The target is a LytTR family transcriptional regulator from Salibacterium.

Target sequence: MKIHVEIDEELEKKEVLIRSNVWDEEVERLLSRLKEEERTYFAGMDGEKRHIFQPQDIIYLYTADKIVMAKTKEGTFQMKERLYELEEKLPPGRFVRLSKSVVANLDELKQFEASFHGSLCVYFRTGDKAYVSRKYVNRIKEKIHWKGKG

Starting minibinder sequence: MDEKFELQGFKVHIYYRGKNLFIHFEDKKGNSATFEFKNFPPELIEDALFLALLVFKRELRKRQ

This is the structural model for those sequences.
């Protein structure tokens, strides 16, 4: 492993560049050590380029044509993990599974309404809309022993 | 509809203005938030209450 350090007095924030011919466990271990304060990070693809982000950067995760995508504040990236695997890595109480195809950041939900077909809908800060599946909401209710209003 | 009750230690006020449902939460420290659900039928109130409480609890954790 080569280590190169370049000092640039014009930089406002420190930068780390990891150059590798492959994304492997060694790259992941390096990232883990660099991100110790956050403990959790994600990698997504924009074509051939990898982008690294943290849970707070995620607006929502979704599945389109069996491909899992992350909508983030910096763009939309293809993920290698399945939606449930990503859900398990996310901080409890910050994200919620809204349906078979959507996991949402609770901090990014801005508006709520009923759809034409009687489903709960949410809108994100981006204006994007997601439908809320009663089946998936009920699974969460059962897990936490939700009793509701009575 | 206009109801007040307690849920998981929070004060809750559910009411309609026109077709829109409003759910107000208040904790014991006086933190509060009101959530609006547009064009909202009564059949969805339990789902709305659940989702709104998740969001309210998240907002409370951010304040700590």

All structures here are computer models, and the effects on binding are predicted from them, not measured.

Problem: Would you expect the binder edits L49Q, R61T and K62I together to destabilise the complex?

Solution: Yes, it is likely destabilised a great deal, so the starting design remains the current lead. Leu49 rests against the target's Trp146, which Gln49 only grazes. Thr61 loses the arginine's hydrogen bond to the backbone of target Gly93, and Ile62 gives up a salt bridge to target Asp107. Any of these losses could contribute.

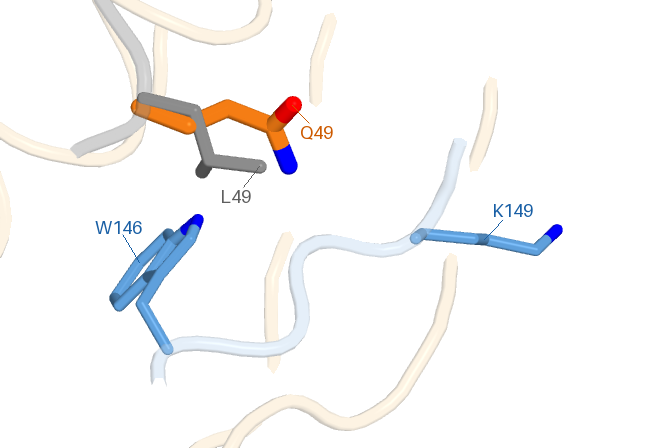
L49Q is shown with the old side chain in gray, the new one in orange, and target Trp146 and Lys149 in blue. Throughout, dashed lines are the polar contacts of just the one model drawn; the text goes by what most predictions agree on, which may be fewer bonds.

Problem: After R58Q, does binding to the target go down?

Solution: No, it is predicted to stay about level, and the edit is not kept. Arg58 forms a salt bridge with target Asp107 but sits near the like charge of target Arg94. Gln58 hydrogen-bonds to Asp107 instead and still touches target Arg94 and Leu106. The lost attraction and the relieved repulsion may roughly cancel.

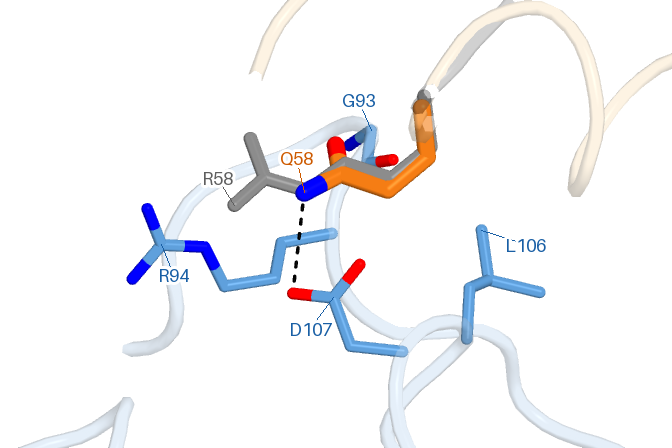
R58Q is shown with target Gly93, Arg94, Leu106 and Asp107.

Problem: What is the expected affinity change for the F50I mutant?

Solution: A predicted increase, making this mutant the current lead. From the binder's helix, Phe50 contacts target Val137, Ile140, Lys141, Ile144 and Trp146, and Ile50 keeps all but Ile144. Binder Glu46 now meets Trp146 and takes over from binder Asp47 in a salt bridge with Lys141. A smaller hydrophobic side chain may let the helix settle better, although binder Leu7 loses target Gly148 and binder Arg61 loses its hydrogen bond.

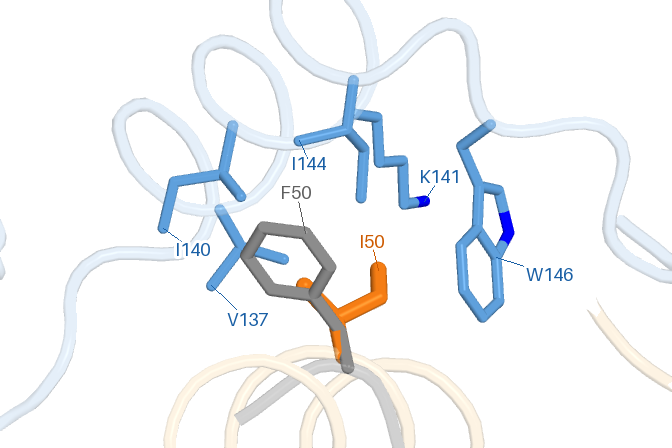
F50I is shown with target Val137, Ile140, Lys141, Ile144 and Trp146.

Problem: Is L53I a help or a hindrance to binding?

Solution: Neither, really. Predicted binding holds steady, and Leu53 stays. Both side chains reach from the helix to target Trp146, which seems to accept either branching pattern here.

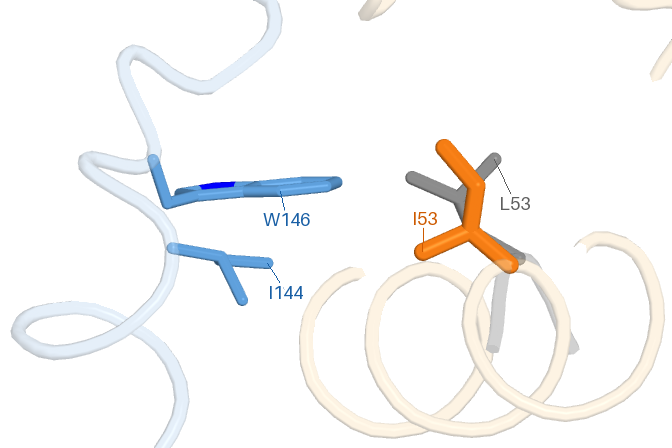
L53I is shown with target Ile144 and Trp146.

Problem: After F40Q, how well does this binder bind?

Solution: Probably about as well as before, so the current lead stands. Phe40, in a binder loop, lies against target Glu113, Ala114 and Leu120, whereas Gln40 only brushes them. This suggests that the aromatic ring adds little, despite its place at the interface.

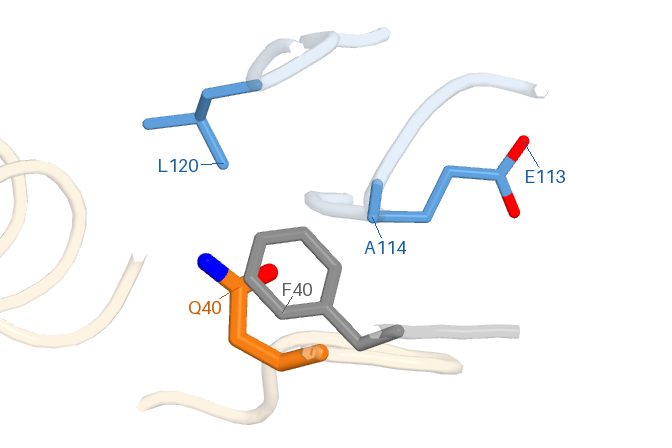
F40Q is shown with target Glu113, Ala114 and Leu120.

Problem: If a mutant with F35V, F40Y and L54F were made, would it lose grip on the target?

Solution: Yes, its predicted grip loosens greatly, and it is dropped. In the current lead, Phe35 on the fourth strand skims target Phe112, Phe40 makes its loop contacts, and Leu54 on the helix nestles against target Val96, Leu106 and Ile140. The mutant cannot be placed reliably, so its contacts are unknown. Phe54 might crowd that hydrophobic patch, or Val35 might weaken the binder's own fold.

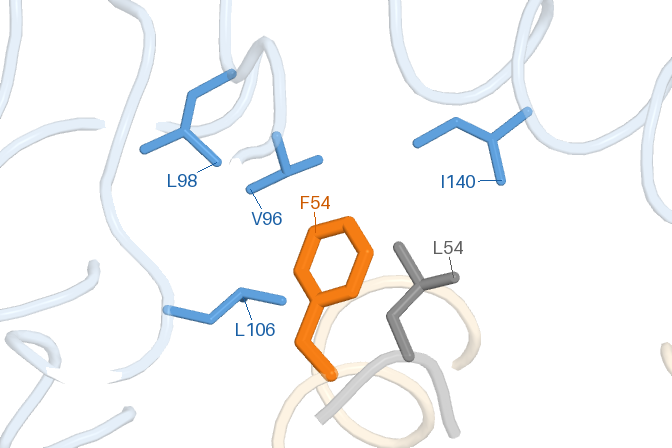
L54F is shown with target Val96, Leu98, Leu106 and Ile140.

Problem: Would you expect D47Y, L51Y and L53R to destabilise the complex?

Solution: Yes, the predicted destabilisation is large, and none of the edits is kept. Along the binder's helix, Asp47 forms a salt bridge with target Arg134, Leu51 meets target Phe112 and Leu120, and Leu53 meets target Trp146. No trustworthy arrangement emerges for the mutant. Losing the acid, adding bulk and putting a charge at a hydrophobic contact are all plausible causes.

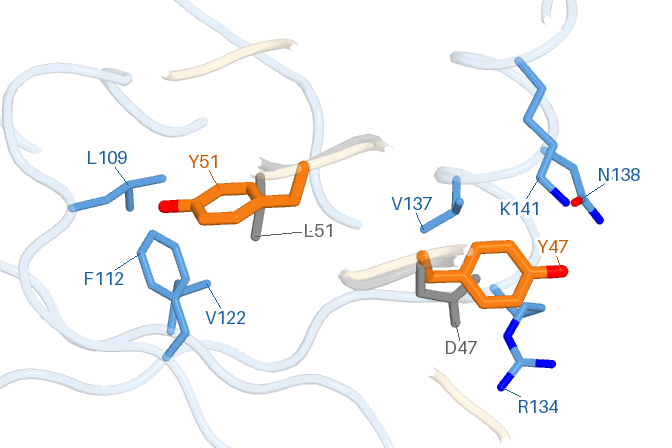
D47Y and L51Y are laid onto the earlier design's pose, with target residues including Phe112, Arg134 and Val137.

Problem: After L7D, L54M and R58P, does binding go down?

Solution: Yes, predicted binding falls steeply, leaving the current lead in place. The edits replace Leu7, which reaches target Trp146 from the first strand, and Leu54 and Arg58, which both touch target Leu106. How the mutant would sit is uncertain. Aspartate is a poor substitute for a hydrophobic contact and proline tends to break helices, but neither effect is isolated here.

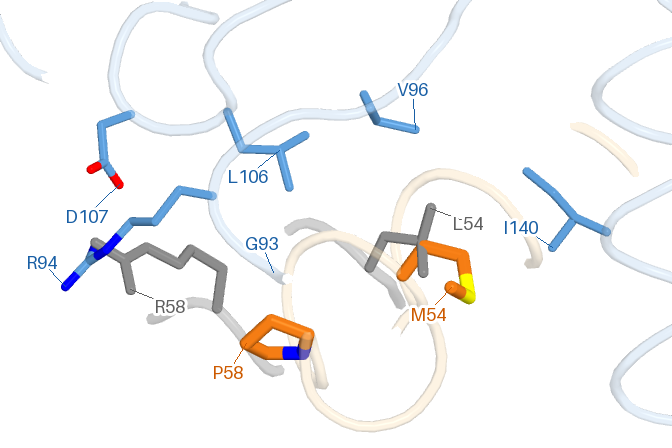
L54M and R58P are shown with target residues including Arg94, Val96, Leu106 and Asp107.

Problem: What is the expected affinity change for R58K?

Solution: A predicted decrease, so Arg58 stays. Lys58 retains the salt bridge to target Asp107 and the contact with target Leu106, but no longer lies against target Arg94. Glutamine keeps that contact and is tolerated, so packing against Arg94 may matter more than positive charge.

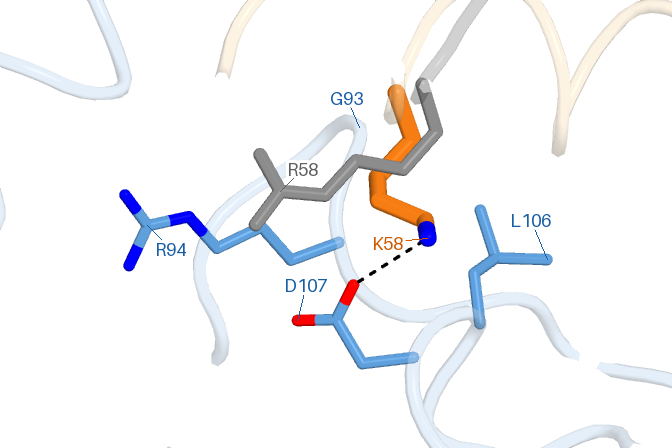
R58K is shown with target Gly93, Arg94, Leu106 and Asp107.

Problem: Does L49F help or hinder binding?

Solution: It hinders: computed affinity drops, and the edit is discarded. Phe49 contacts target Trp146 as leucine does, but binder Leu53, a helical turn away, loses its hold on that ring. The bulkier side chain may disturb their shared packing, and a regained salt bridge between binder Asp47 and target Lys141 does not compensate.

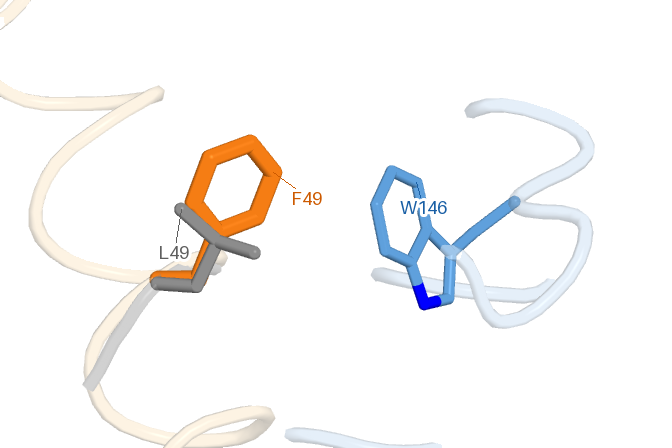
L49F is shown with target Trp146.

Problem: After F40I, E46V and K62L, how well does this binder bind?

Solution: Probably far less well, and the current lead is unchanged. Val46 still touches target Lys141 but lacks glutamate's salt bridge to it and hydrogen bond to target Trp146. Leu62 cannot pair with the charge of target Asp107, Ile40 loses target Leu120, and the salt bridge from binder Glu3 to target Lys149 also goes. Since position 40 tolerates glutamine, the lost polar contacts are the likelier cause.

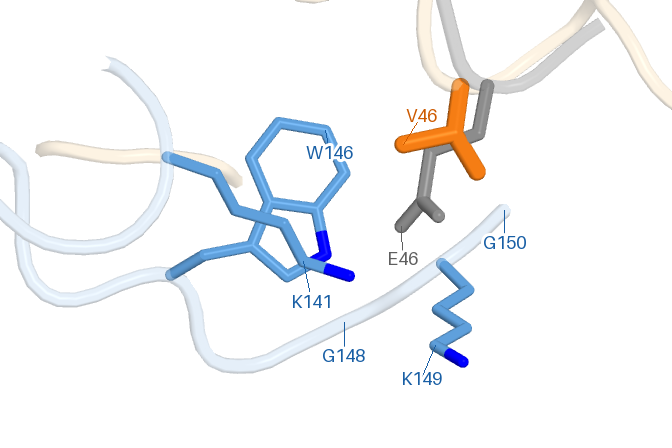
E46V is shown with target residues including Lys141, Trp146 and Lys149.

Problem: If the Q8I mutant were made, would it lose grip on the target?

Solution: Yes, its grip is predicted to loosen sharply, so Gln8 stays. This loop residue hydrogen-bonds to the backbone of target Ile144. Isoleucine's side chain cannot do so and finds no lasting contact. Binder Glu3 and Leu53 also lose target Lys149 and Trp146 respectively, suggesting that Gln8 helps hold the target's C-terminal tail in place.

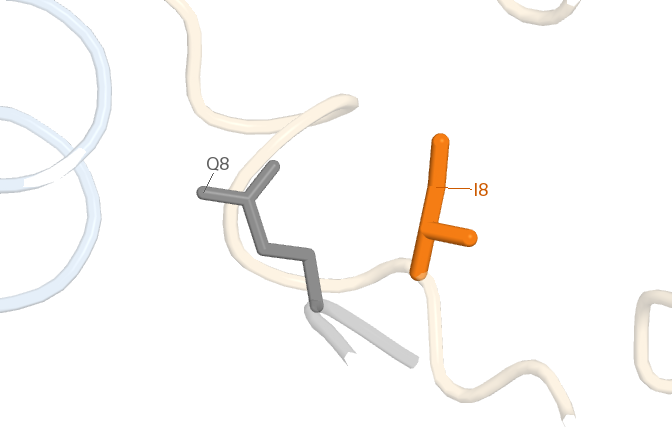
Q8I is shown with the old binder laid onto the new pose and no target residue close enough to draw.

Problem: Would you expect V55P to destabilise the complex?

Solution: Yes, it is likely much less stable, and the edit is rejected. Val55 only skims target Leu106, Leu109 and Phe112, and Pro55 still skims Leu106 and Phe112. Further up the helix, however, binder Leu44 and Glu46 lose their packing against target Ser119 and Lys141 respectively. Proline lacks a backbone hydrogen-bond donor and may distort the helix that carries much of the interface.

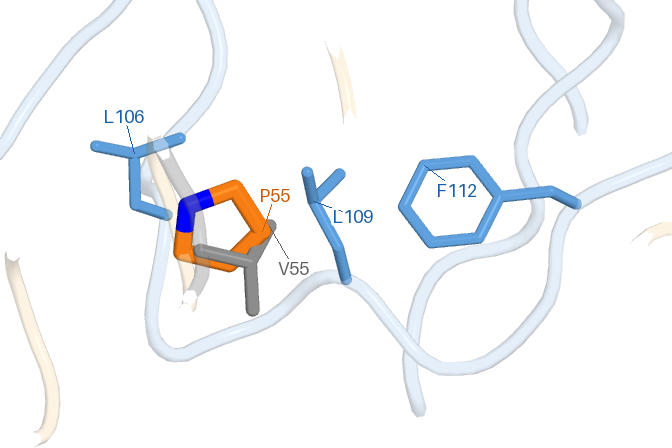
V55P is shown with target Leu106, Leu109 and Phe112.

Problem: After D47E, does binding to the target go down?

Solution: Yes, it is predicted to go down, and Asp47 stays. Both acids touch target Val137 and form a salt bridge with target Arg134. Elsewhere, binder Lys38 loses its backbone hydrogen bonds to target Phe112 and Ala114, and binder Glu3 loses its salt bridge. The longer side chain may shift the binder enough to undo the strand pairing.

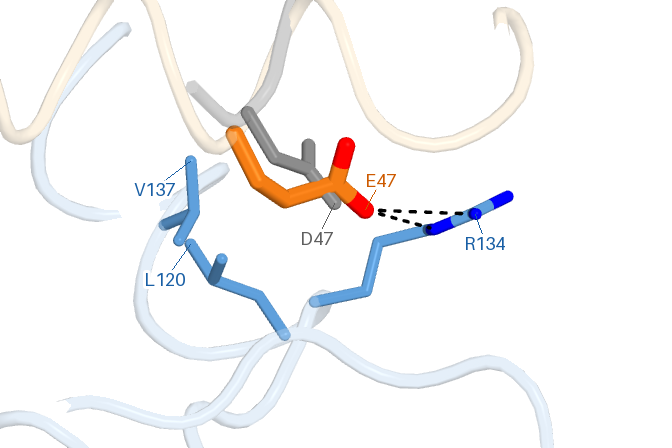
D47E is shown with target Leu120, Arg134 and Val137.

Problem: What is the expected affinity change for A48K, L54A and R61E together?

Solution: A large predicted decrease, so these helix edits are dropped. In the current lead, Ala48 and Arg61 lightly touch target Leu120 and Gly93 respectively, while Leu54 covers target Val96, Leu106 and Ile140. The mutant has no dependable bound model, so its contacts cannot explain the result. Lost hydrophobic packing and the new charges are both candidates.

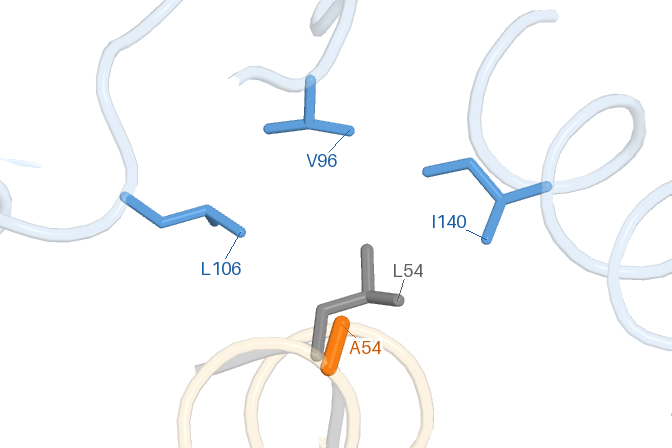
L54A is laid onto the earlier design's pose, with target Val96, Leu106 and Ile140.

Problem: Is E36P a help or a hindrance to binding?

Solution: A help: predicted affinity rises, and this mutant becomes the current lead, carrying F50I as well. On the fourth strand, Glu36 and Pro36 alike only graze target Phe112, so direct contacts do not explain the gain. Binder Gln8 adds a hydrogen bond to the backbone of target His145, and binder Leu53 and Leu54 reach target Ile144, while binder Glu46 and Arg58 lose some packing. Proline may stiffen the strand in a favorable shape.

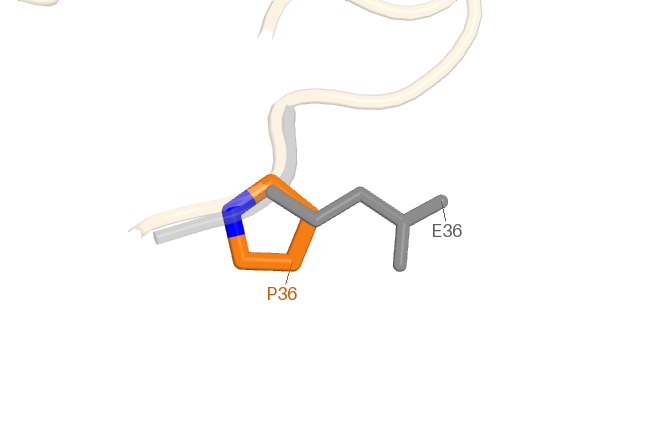
E36P is shown with no target residue close enough to draw.

Problem: After F40A, I50V and L54V, how well does this binder bind?

Solution: Probably better than before, and all three edits are kept. Ala40 retains just a light touch on target Ala114. Val50 keeps isoleucine's partners, while Val54 keeps target Leu106 but leaves Val96, Ile140 and Ile144. Binder Leu44 gains target Ala114 and Leu120, and binder Glu46 again lies against target Lys141, though a few other contacts fade. Smaller side chains may let the helix reseat, but no single edit can take the credit.

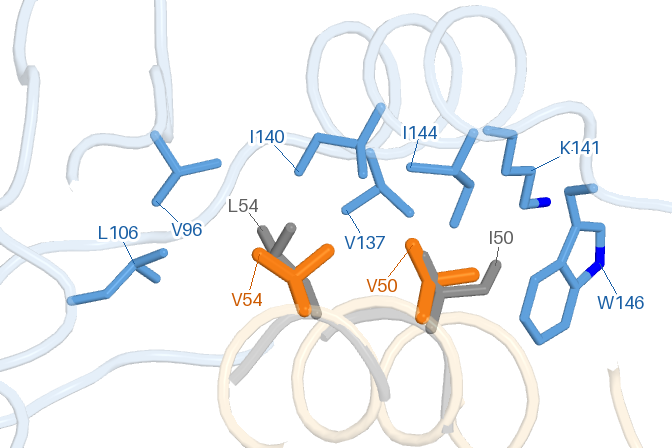
I50V and L54V are shown with target Val96, Leu106, Val137, Ile140, Lys141, Ile144 and Trp146.

The best design overall differs from the start by E36P, F40A, F50V and L54V. It is predicted to bind far better, with a confidently modelled interface.

Final sequence: MDEKFELQGFKVHIYYRGKNLFIHFEDKKGNSATFPFKNAPPELIEDALVLALVVFKRELRKRQ

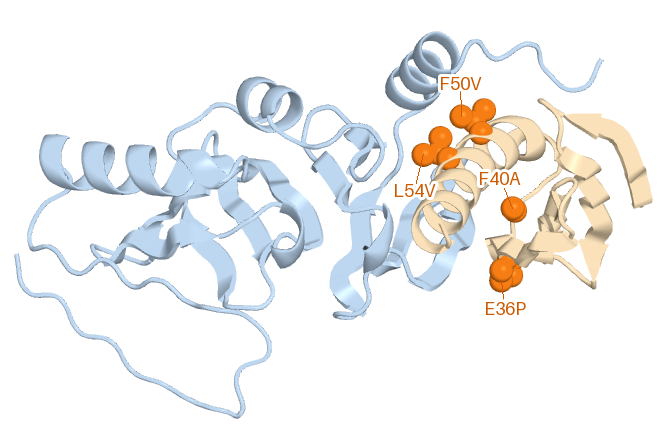
The final complex is shown with the target in pale blue, the binder in pale orange and the side chains that differ from the start as orange spheres.

Against this target, the predictions favor a binder helix with modestly sized aliphatic side chains. Val50 faces target Val137 and Ile140, Val54 meets target Leu106, and Leu44 and Leu51 cover target Leu120 and Phe112. Binder Leu7, Leu49 and Leu53 gather around target Trp146. Beside the helix, the backbone of binder Lys38 pairs with target Phe112 and Ala114, proline suits position 36, and position 40 needs no aromatic ring.

Around this core, the favored polar contacts join binder Gln8 to the backbone of the target's tail, and binder Glu3, Glu46, Asp47 and Lys62 to target Lys149, Lys141, Arg134 and Asp107 respectively. Binder position 58 does better with arginine or glutamine than with lysine. The predictions argue against isoleucine at 8, a longer acid at 47, phenylalanine at 49 and proline within the helix at 55. Less directly, the combined edits warn against trading salt bridges for hydrophobic residues or putting charges at hydrophobic contacts.